Client: Here is the target, a Corynebacterium YlxR domain-containing protein: MTASRVTNPNSTTHTPAPTRTCIATKQRRNCSELLRIVATTRSDGSVAVVADPRRRMQGRGAWITPTLKAWEIADKRRAFGRALKVSTQVDAFPVKQFIATHYEAAEVFAPAGDVRVAKQGGRKNDNRKT

And the starting antibody Fv: VH: QVQLQESGPGLVKPSETLSLTCTVSGFSIKDNAWHWVRQAPGKGLEWLGVILVPAYIDYNTPFTSRLTISVDTSKNQFSLKLSSVTAADTAVYYCARSLRGAFSHWGQGTLVTVSS VL: EIVLTQSPDFQSVTPKEKVTITCRASQSVGRRLHWYQQKPDQSPKLLIKHASTLESGIPSRFSGSGSGTDFTLTINSLEAEDAATYYCQQGADFEFTFGQGTKLEIK

Predicted structure:
């Protein structure tokens, strides 16, 4: 029987999640608001930055706000390699792809006509075309 | 119109490998998240794993040692291999596409029976 | 793992009545909670995405509400074709789990 468990008043199931610094914005956020990213080596020896949304990949991690704007800021400032302590060029496109697909899926564009802004329509539902 | 279609053997012997393919039409497999989900007869839905073509693959924890998801972009297909099957792996297997974590598109499902 | 618990497991309902199905998450999923309808021998069909957004082509009698850990699917005037099993699903942290299902039958 586990009825004798004592709950410390300063240690509850409501303890706030740890905070982390976003590599793009430099602001601290609850880790629940951020995406963990990790450097990994591909079979060809190149280094990629990949999403670790389940926070179980080993290695040095970094944290980014899961928006395409934050990704662009981090890429322009070369923050991915710096934050992950990688001295060679890194490929951060996998993180962009993950964010675009799972956080900021683009609206389906309308067929040709009056509407030039992103809309839902009968065209392909692919969110990215790069 | 986006369509997903599962194909593969409907009967697999215990200890062998279950192998299925999902053919995607009307939509590029690239830059999308594709999943396998299964449903044992009379039971609920169970997520197996995901591939975000080509950069990310992950599996539901109980399946990590037995499950492989792969992609053939030239055929616009992704595939499932589940090794060392038992009767507990008998299920309808669905392929699906997710958008922002919601499963917006599903294949029709294919029953795979594990039996001697 | 985030566990989703639906209530009730089963409900027999009269046409035209309001039906409410609940889904409780073991930890907060924000608004990343989605609802599906599954009829016998059919694939699941997305009804509600992101707690409250009605999927295109779904009748307006369906609605969803909630955030964090407590979510509700409502059918405001039940039709005979709404007899099905309903599932909630979450994908927070890119780990996907489903509730155990709620079966609705017509009286």
């Amino acid at each position: 029987m586990t009825a004798s468990r004592v709950t410390n008043p300063n240690s509850t199931t409501h303890t706030p999640a740890p905070t982390r610094t976003c590599i793009a914005t430099k602001q601290r956020r609850n880790c629940s608001e951020l995406l963990r990213i990790v450097a990994t080596t591909r079979s060809d020896g190149s280094v990629a930055v990949v999403a670790d949304p389940r926070r179980r990949m080993q290695g040095r991690g970094a944290w980014i706000t899961p928006t395409l704007k934050a990704w662009e800021i981090a890429d322009k400032r070369r923050a991915f390699g710096r934050a992950l302590k990688v001295s060679t060029q890194v490929d951060a496109f996998p993180v962009k792809q993950f964010i675009a697909t799972h956080y900021e899926a683009a609206e389906v564009f309308a067929p040709a006509g009056d509407v030039r802004v992103a809309k839902q329509g009968g065209r392909k539902n692919d969110n990215r075309k790069t | 119109q986006v369509q997903l279609q599962e194909s593969g053997p409907g009967l697999v012997k215990p200890s062998e490998t279950l192998s299925l393919t999902c053919t995607v039409s009307g939509f590029s497999i690239k830059d999308n998240a594709w999943h396998w989900v299964r449903q044992a007869p009379g039971k609920g839905l169970e997520w197996l794993g995901v591939i975000l073509v080509p950069a990310y693959i992950d599996y539901n924890t109980p399946f990590t040692s037995r499950l492989t998801i792969s992609v053939d972009t030239s055929k616009n297909q992704f595939s499932l291999k589940l090794s060392s099957v038992t009767a507990a792996d008998t299920a309808v297997y669905y392929c699906a596409r997710s958008l922002r974590g919601a499963f917006s598109h599903w294949g029709q499902g294919t029953l795979v029976t594990v039996s001697s | 793992e985030i566990v989703l618990t639906q209530s009730p497991d089963f409900q027999s309902v009269t046409p035209k009545e309001k039906v409410t199905i609940t889904c409780r998450a073991s930890q907060s999923v924000g608004r990343r909670l989605h609802w599906y309808q599954q009829k016998p021998d059919q694939s699941p069909k997305l009804l509600i995405k992101h707690a409250s957004t009605l999927e295109s082509g779904i009748p307006s009698r369906f609605s969803g509400s909630g955030s964090g850990t407590d979510f509700t699917l409502t059918i405001n005037s039940l039709e005979a074709e709404d007899a099905a099993t309903y599932y909630c699903q979450q994908g927070a942290d890119f780990e996907f789990t489903f509730g155990q299902g709620t079966k609705l039958e017509i009286k």

What does the site look like?

Consultant: It combines a helical surface, including P94, Q97, F98, T101 and H102, with loops carrying P53, the positively charged R54 and R56, and A105. Target residues go unprefixed; H: and L: mark the binder's heavy and light chains, each numbered sequentially. All structures and binding effects here come from computation, not measurement. Each variant is compared with the reference, the best design so far.

Client: With H:G26K and H:D58W, is binding tightened or loosened?

Consultant: Loosened, by the look of the prediction. H:G26 in CDR-H1 has no steady contact, but H:D58 in CDR-H2 forms salt bridges with R54 and R56. No reliable pose emerges, plausibly because tryptophan cannot pair with those charges.

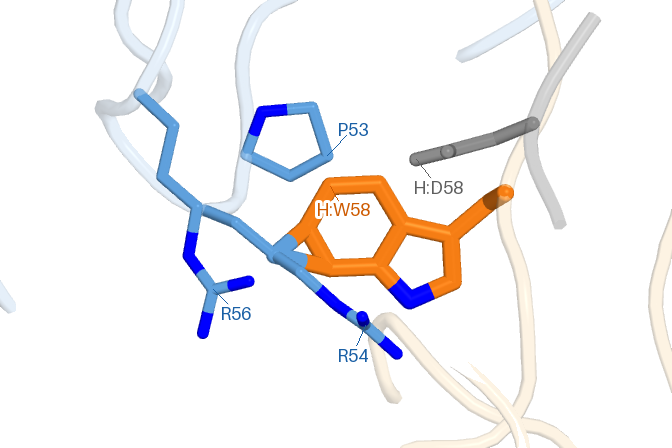
H:D58W beside P53, R54 and R56, with the old side chain gray, the new one orange and target residues blue. Here and below, any dashes link polar atoms that lie close in one sampled model; only those that persist from model to model count as bonds in the text.

Client: Are H:Y56G and L:F94L likely to strengthen binding?

Consultant: No, they are predicted to weaken it. H:Y56 and L:F94, in CDR-L3, both lie against P53 and F98, the latter also reaching H102. Without the two rings the pose is uncertain, suggesting that this shared packing matters.

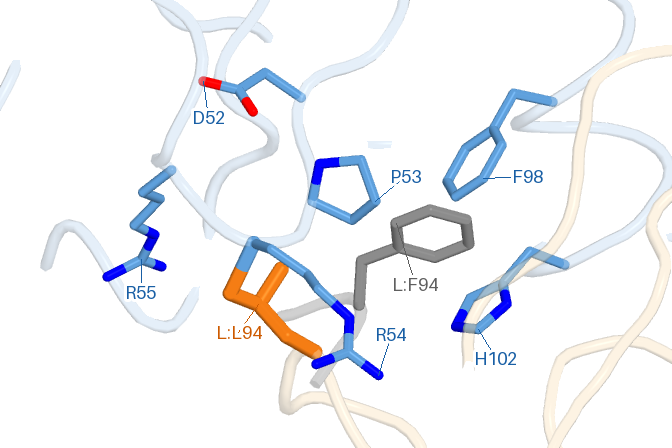
L:F94L among P53, R54, F98 and H102.

Client: Rate H:R100E: helps, hurts, or neutral?

Consultant: Neutral, as modelled, so it is not kept. This CDR-H3 arginine rests on A105; glutamate touches E104 too and hydrogen-bonds to the A105 backbone. But the pose shifts and H:Y59 loses its backbone bond to R56, perhaps cancelling the gain.

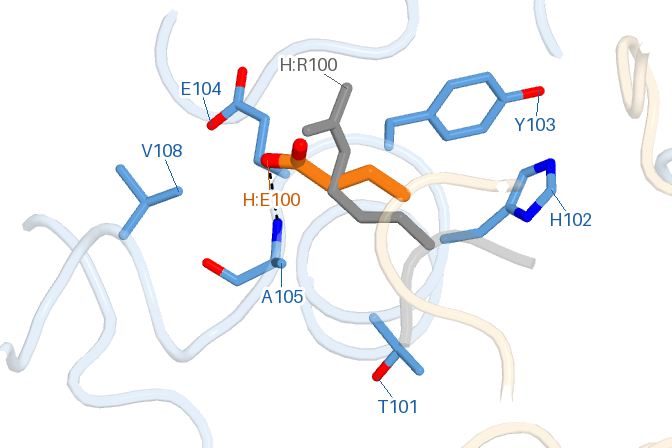
H:R100E near Y103, E104 and A105.

Client: Would L:E95R be considered affinity-maturing?

Consultant: No, it erodes predicted affinity. The CDR-L3 glutamate forms a salt bridge with R54. Arginine there probably repels R54, and the binder finds no convincing placement.

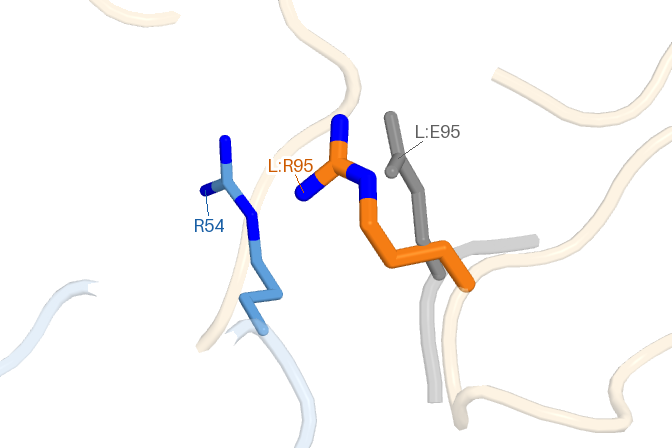
L:E95R beside R54.

Client: Tell me whether H:S28N with L:F94T affects binding.

Consultant: It seems to: modelled binding weakens, with no dependable pose. H:S28 has no steady contact, so the likelier cause is small, polar threonine failing to cover P53, F98 and H102 as phenylalanine does.

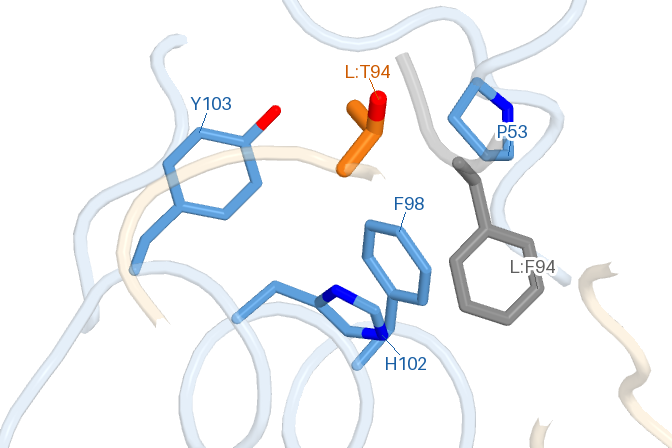
L:F94T near P53, F98, H102 and Y103.

Client: Does L:E95P disrupt association with the target?

Consultant: No, association is predicted to improve, making this the reference. Proline gives up the salt bridge but stays against R54. Elsewhere, H:A55 gains contact with Q97 and L:R32 bonds to the Y103 backbone, while H:Y59 loses its bond to R56. A negative charge is evidently dispensable here, and proline may favor a useful loop shape.

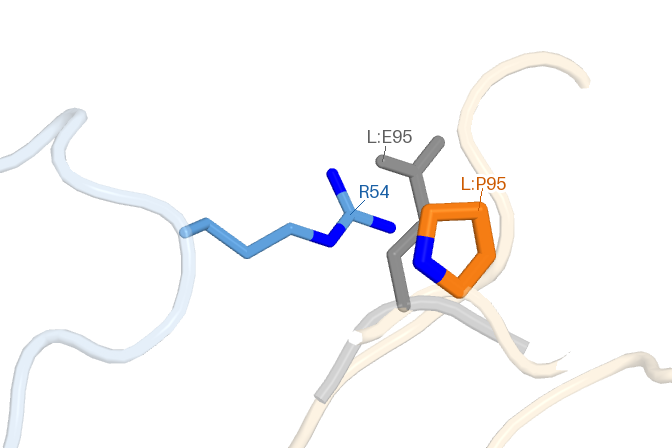
L:E95P beside R54.

Client: With H:F27Y and L:G91A, is binding tightened or loosened?

Consultant: Seemingly neither, in the prediction, and the reference stands. Neither ring at H:27 holds a steady contact, and L:91 only grazes H102 as glycine or alanine.

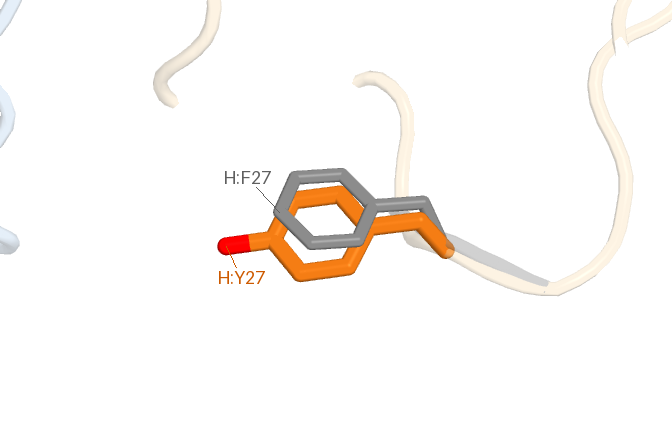
H:F27Y, with the old binder laid onto the new pose and no target residue near enough to draw.

Client: Are H:A55S and H:L99Y likely to strengthen binding?

Consultant: No, expect much weaker binding. H:A55 nestles against P94 and Q97, while H:L99 lacks a steady partner. Added polarity at the first or bulk at the second could be responsible; without a trustworthy pose, the contacts cannot say.

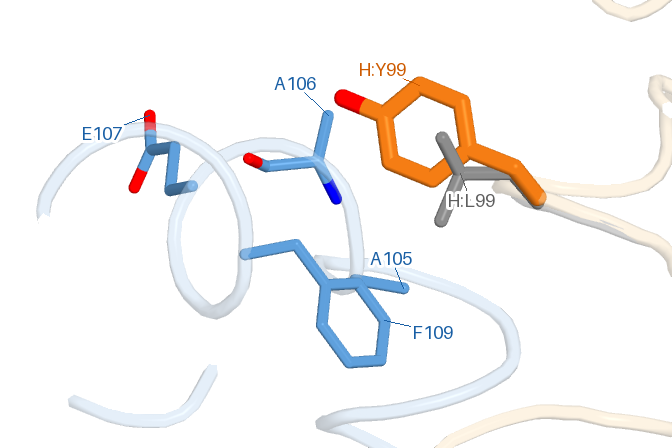
H:L99Y laid onto the earlier pose, near A105, E107 and F109.

Client: Rate H:L52H with L:F94I: helps, hurts, or neutral?

Consultant: Hurts badly, as computed, and the pose is unresolved. H:L52 meets F98 and T101, while L:F94 spans P53, R54, F98 and H102. A polar histidine and a branched isoleucine probably spoil the hydrophobic fit around F98, though their shares are unknown.

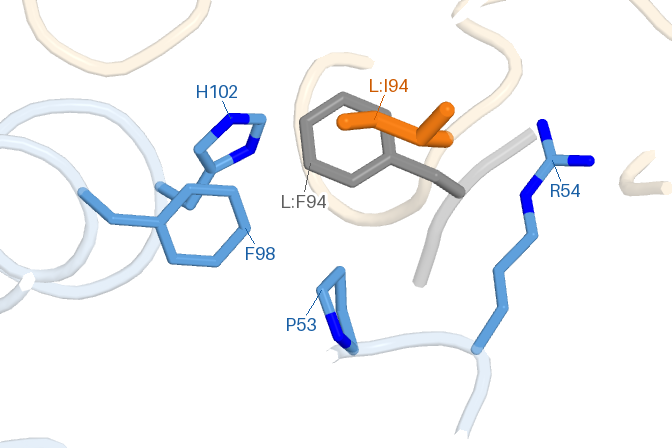
L:F94I among P53, R54, F98 and H102.

Client: Would H:A33M with H:S104D count as affinity-maturing?

Consultant: Yes, predicted affinity rises greatly, and both join the reference. H:A33 in CDR-H1 only brushes T101, whereas methionine reaches F98 and H102, though H:L52 loses touch with T101. H:104 has no steady contact before or after. The long, flexible methionine filling space is the likelier explanation, but neither swap appears alone.

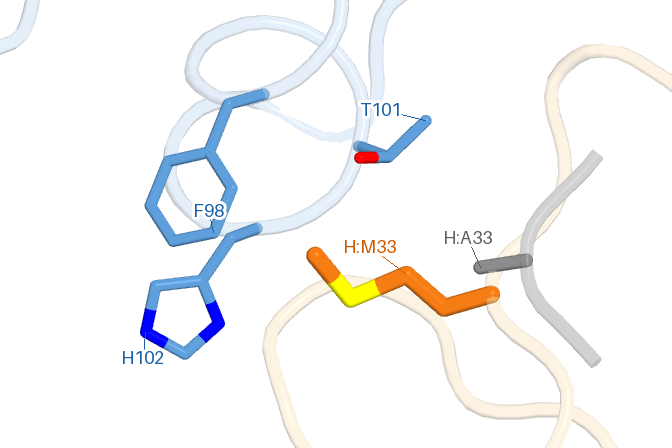
H:A33M beside F98, T101 and H102.

Client: Tell me whether H:A55K affects binding.

Consultant: It seems to: computed binding weakens sharply. Alanine fits against P94 and Q97, with its backbone hydrogen-bonded to Q97. Lysine yields no credible pose, suggesting that this snug spot cannot take a long, charged side chain.

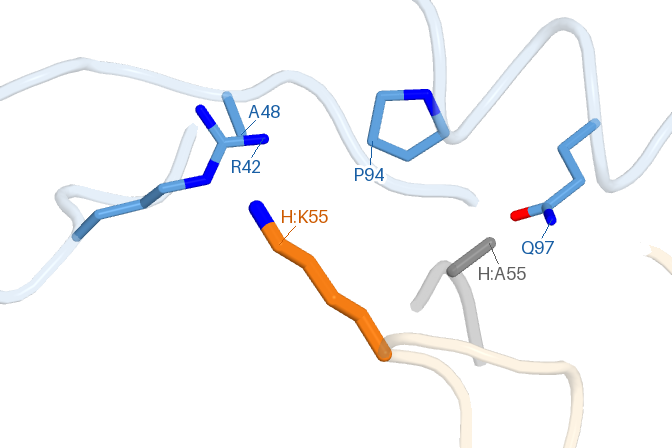
H:A55K laid onto the earlier pose, near R42, P94 and Q97.

Client: Do H:R100E and H:G101N disrupt association?

Consultant: Yes, severely, in the prediction, leaving no settled pose. In this reference H:R100 bonds to the T101 and Y103 backbones and lies along Y103, E104 and A105, while H:G101 skims H102. H:R100E alone is neutral in the starting design, so either asparagine fits poorly or the arginine now matters more.

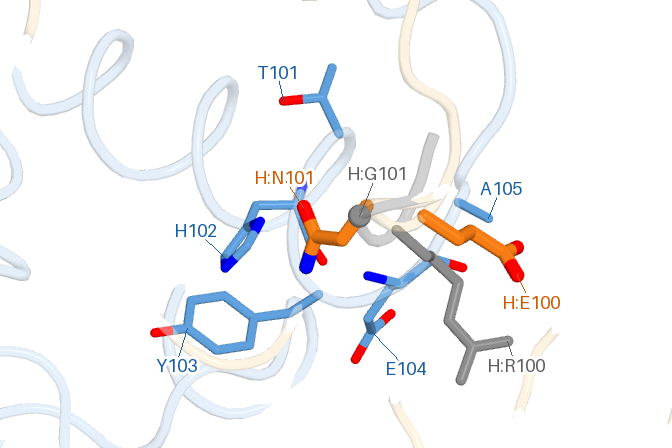
H:R100E and H:G101N laid onto the earlier pose, along T101 to A105.

Client: With H:P54G and L:G30R, is binding tightened or loosened?

Consultant: Tightened, by the look of the model, so both enter the reference. H:54 goes from grazing Q97 to grazing P94, and L:30 has no steady contact either way. The pose shifts, and H:V53 and H:A55 lose their backbone bonds to Q97. Glycine may let CDR-H2 resettle, but the contacts do not explain the gain.

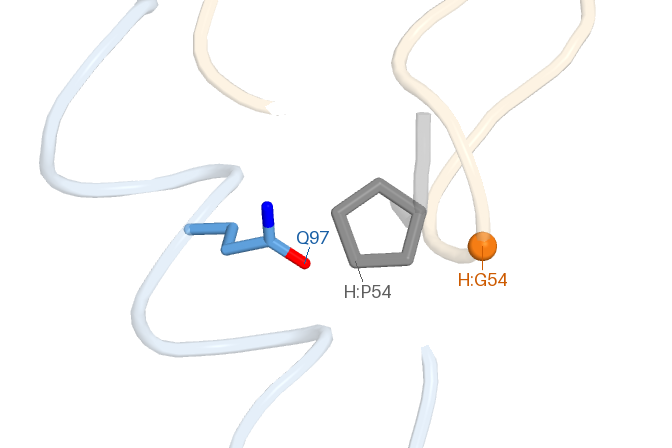
H:P54G near Q97.

Client: Are H:M33V and H:A55M likely to strengthen binding?

Consultant: No, predicted binding falls steeply, with no clear pose. Valine probably lacks methionine's reach to F98 and H102, while methionine at H:55 may crowd P94, where alanine fits. Either could account for it.

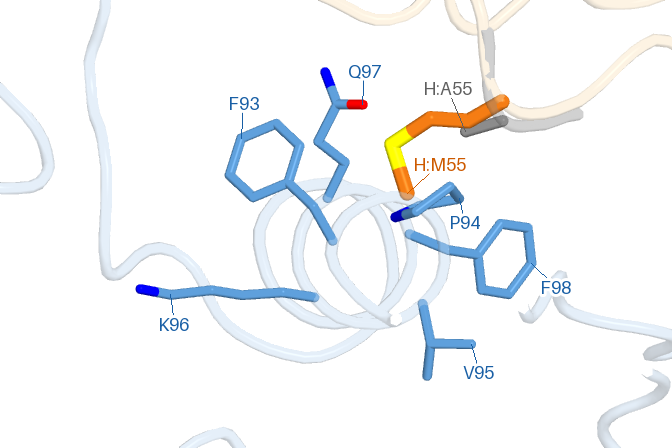
H:A55M laid onto the earlier pose, near P94, Q97 and F98.

Client: Rate H:F27V: helps, hurts, or neutral?

Consultant: Neutral, as predicted, so the reference is unchanged. Phenylalanine only skirts F109 and A110, and valine makes no lasting contact. The ring appears to contribute little.

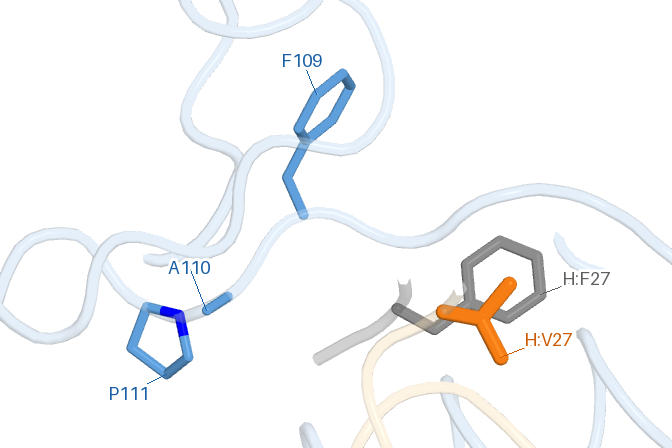
H:F27V near F109, A110 and P111.

Client: Would H:G101D with L:R32T be considered affinity-maturing?

Consultant: No, expected affinity erodes heavily, and the placement is doubtful. L:R32 in CDR-L1 hydrogen-bonds to the H102 and Y103 backbones, probably beyond threonine's reach. Aspartate also adds bulk and charge where glycine just brushes H102, so both swaps are suspect.

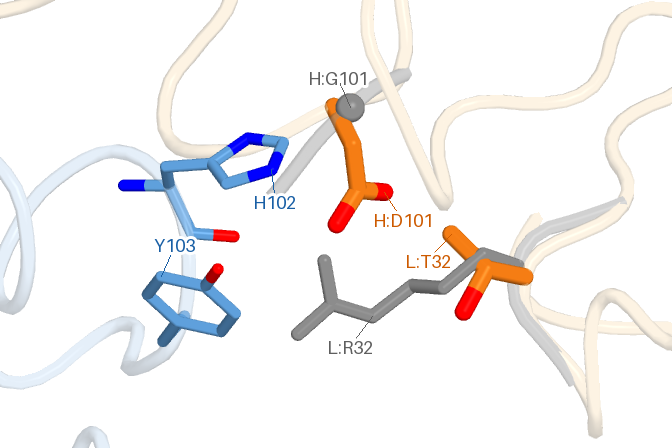
L:R32T and H:G101D laid onto the earlier pose, beside H102 and Y103.

Client: Tell me whether H:D58Y with L:R32I affects binding.

Consultant: It seems to: modelled binding is far weaker, with no reliable pose. Tyrosine cannot keep the salt bridges to R54 and R56, and isoleucine's side chain cannot bond to the H102 and Y103 backbones. Either loss, or both, could explain it.

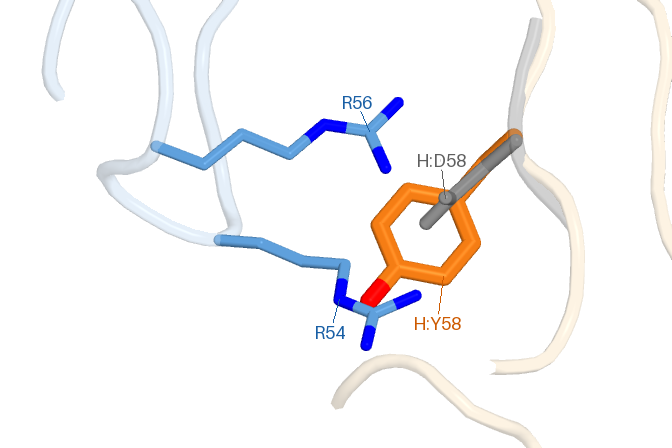
H:D58Y laid onto the earlier pose, beside R54 and R56.

Client: Which design ranks best overall?

Consultant: The one carrying L:E95P, H:A33M, H:S104D, H:P54G and L:G30R. It is predicted to bind far better than the start, through a confidently modelled interface.

Its sequence: VH: QVQLQESGPGLVKPSETLSLTCTVSGFSIKDNMWHWVRQAPGKGLEWLGVILVGAYIDYNTPFTSRLTISVDTSKNQFSLKLSSVTAADTAVYYCARSLRGAFDHWGQGTLVTVSS VL: EIVLTQSPDFQSVTPKEKVTITCRASQSVRRRLHWYQQKPDQSPKLLIKHASTLESGIPSRFSGSGSGTDFTLTINSLEAEDAATYYCQQGADFPFTFGQGTKLEIK

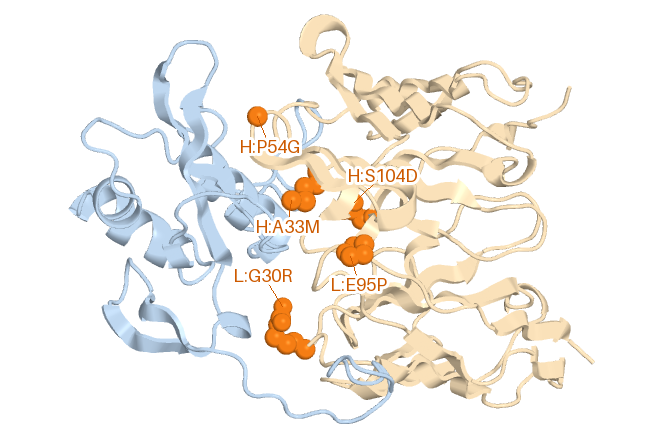
The final complex, target pale blue and binder pale orange, with side chains that differ from the start as orange spheres.

Client: What does this target want from a binder?

Consultant: The predictions favor hydrophobic cover over P53, F98 and H102: aromatic rings at H:56 and L:94, leucine at H:52 and methionine's reach at H:33. Around that core they favor aspartate at H:58 facing R54 and R56, and arginines at L:32 and H:100 along the T101 to Y103 backbone. Alanine suits H:55, glycine suits H:54 and H:101, and proline outranks glutamate at L:95. Much of this rests on paired swaps, so individual roles remain inferences.

The clearest things to avoid, each seen alone, are arginine at L:95 and lysine at H:55. The predictions also discourage stripping the rings around F98, enlarging H:101, or trading the charges at H:58 and L:32 for neutral side chains.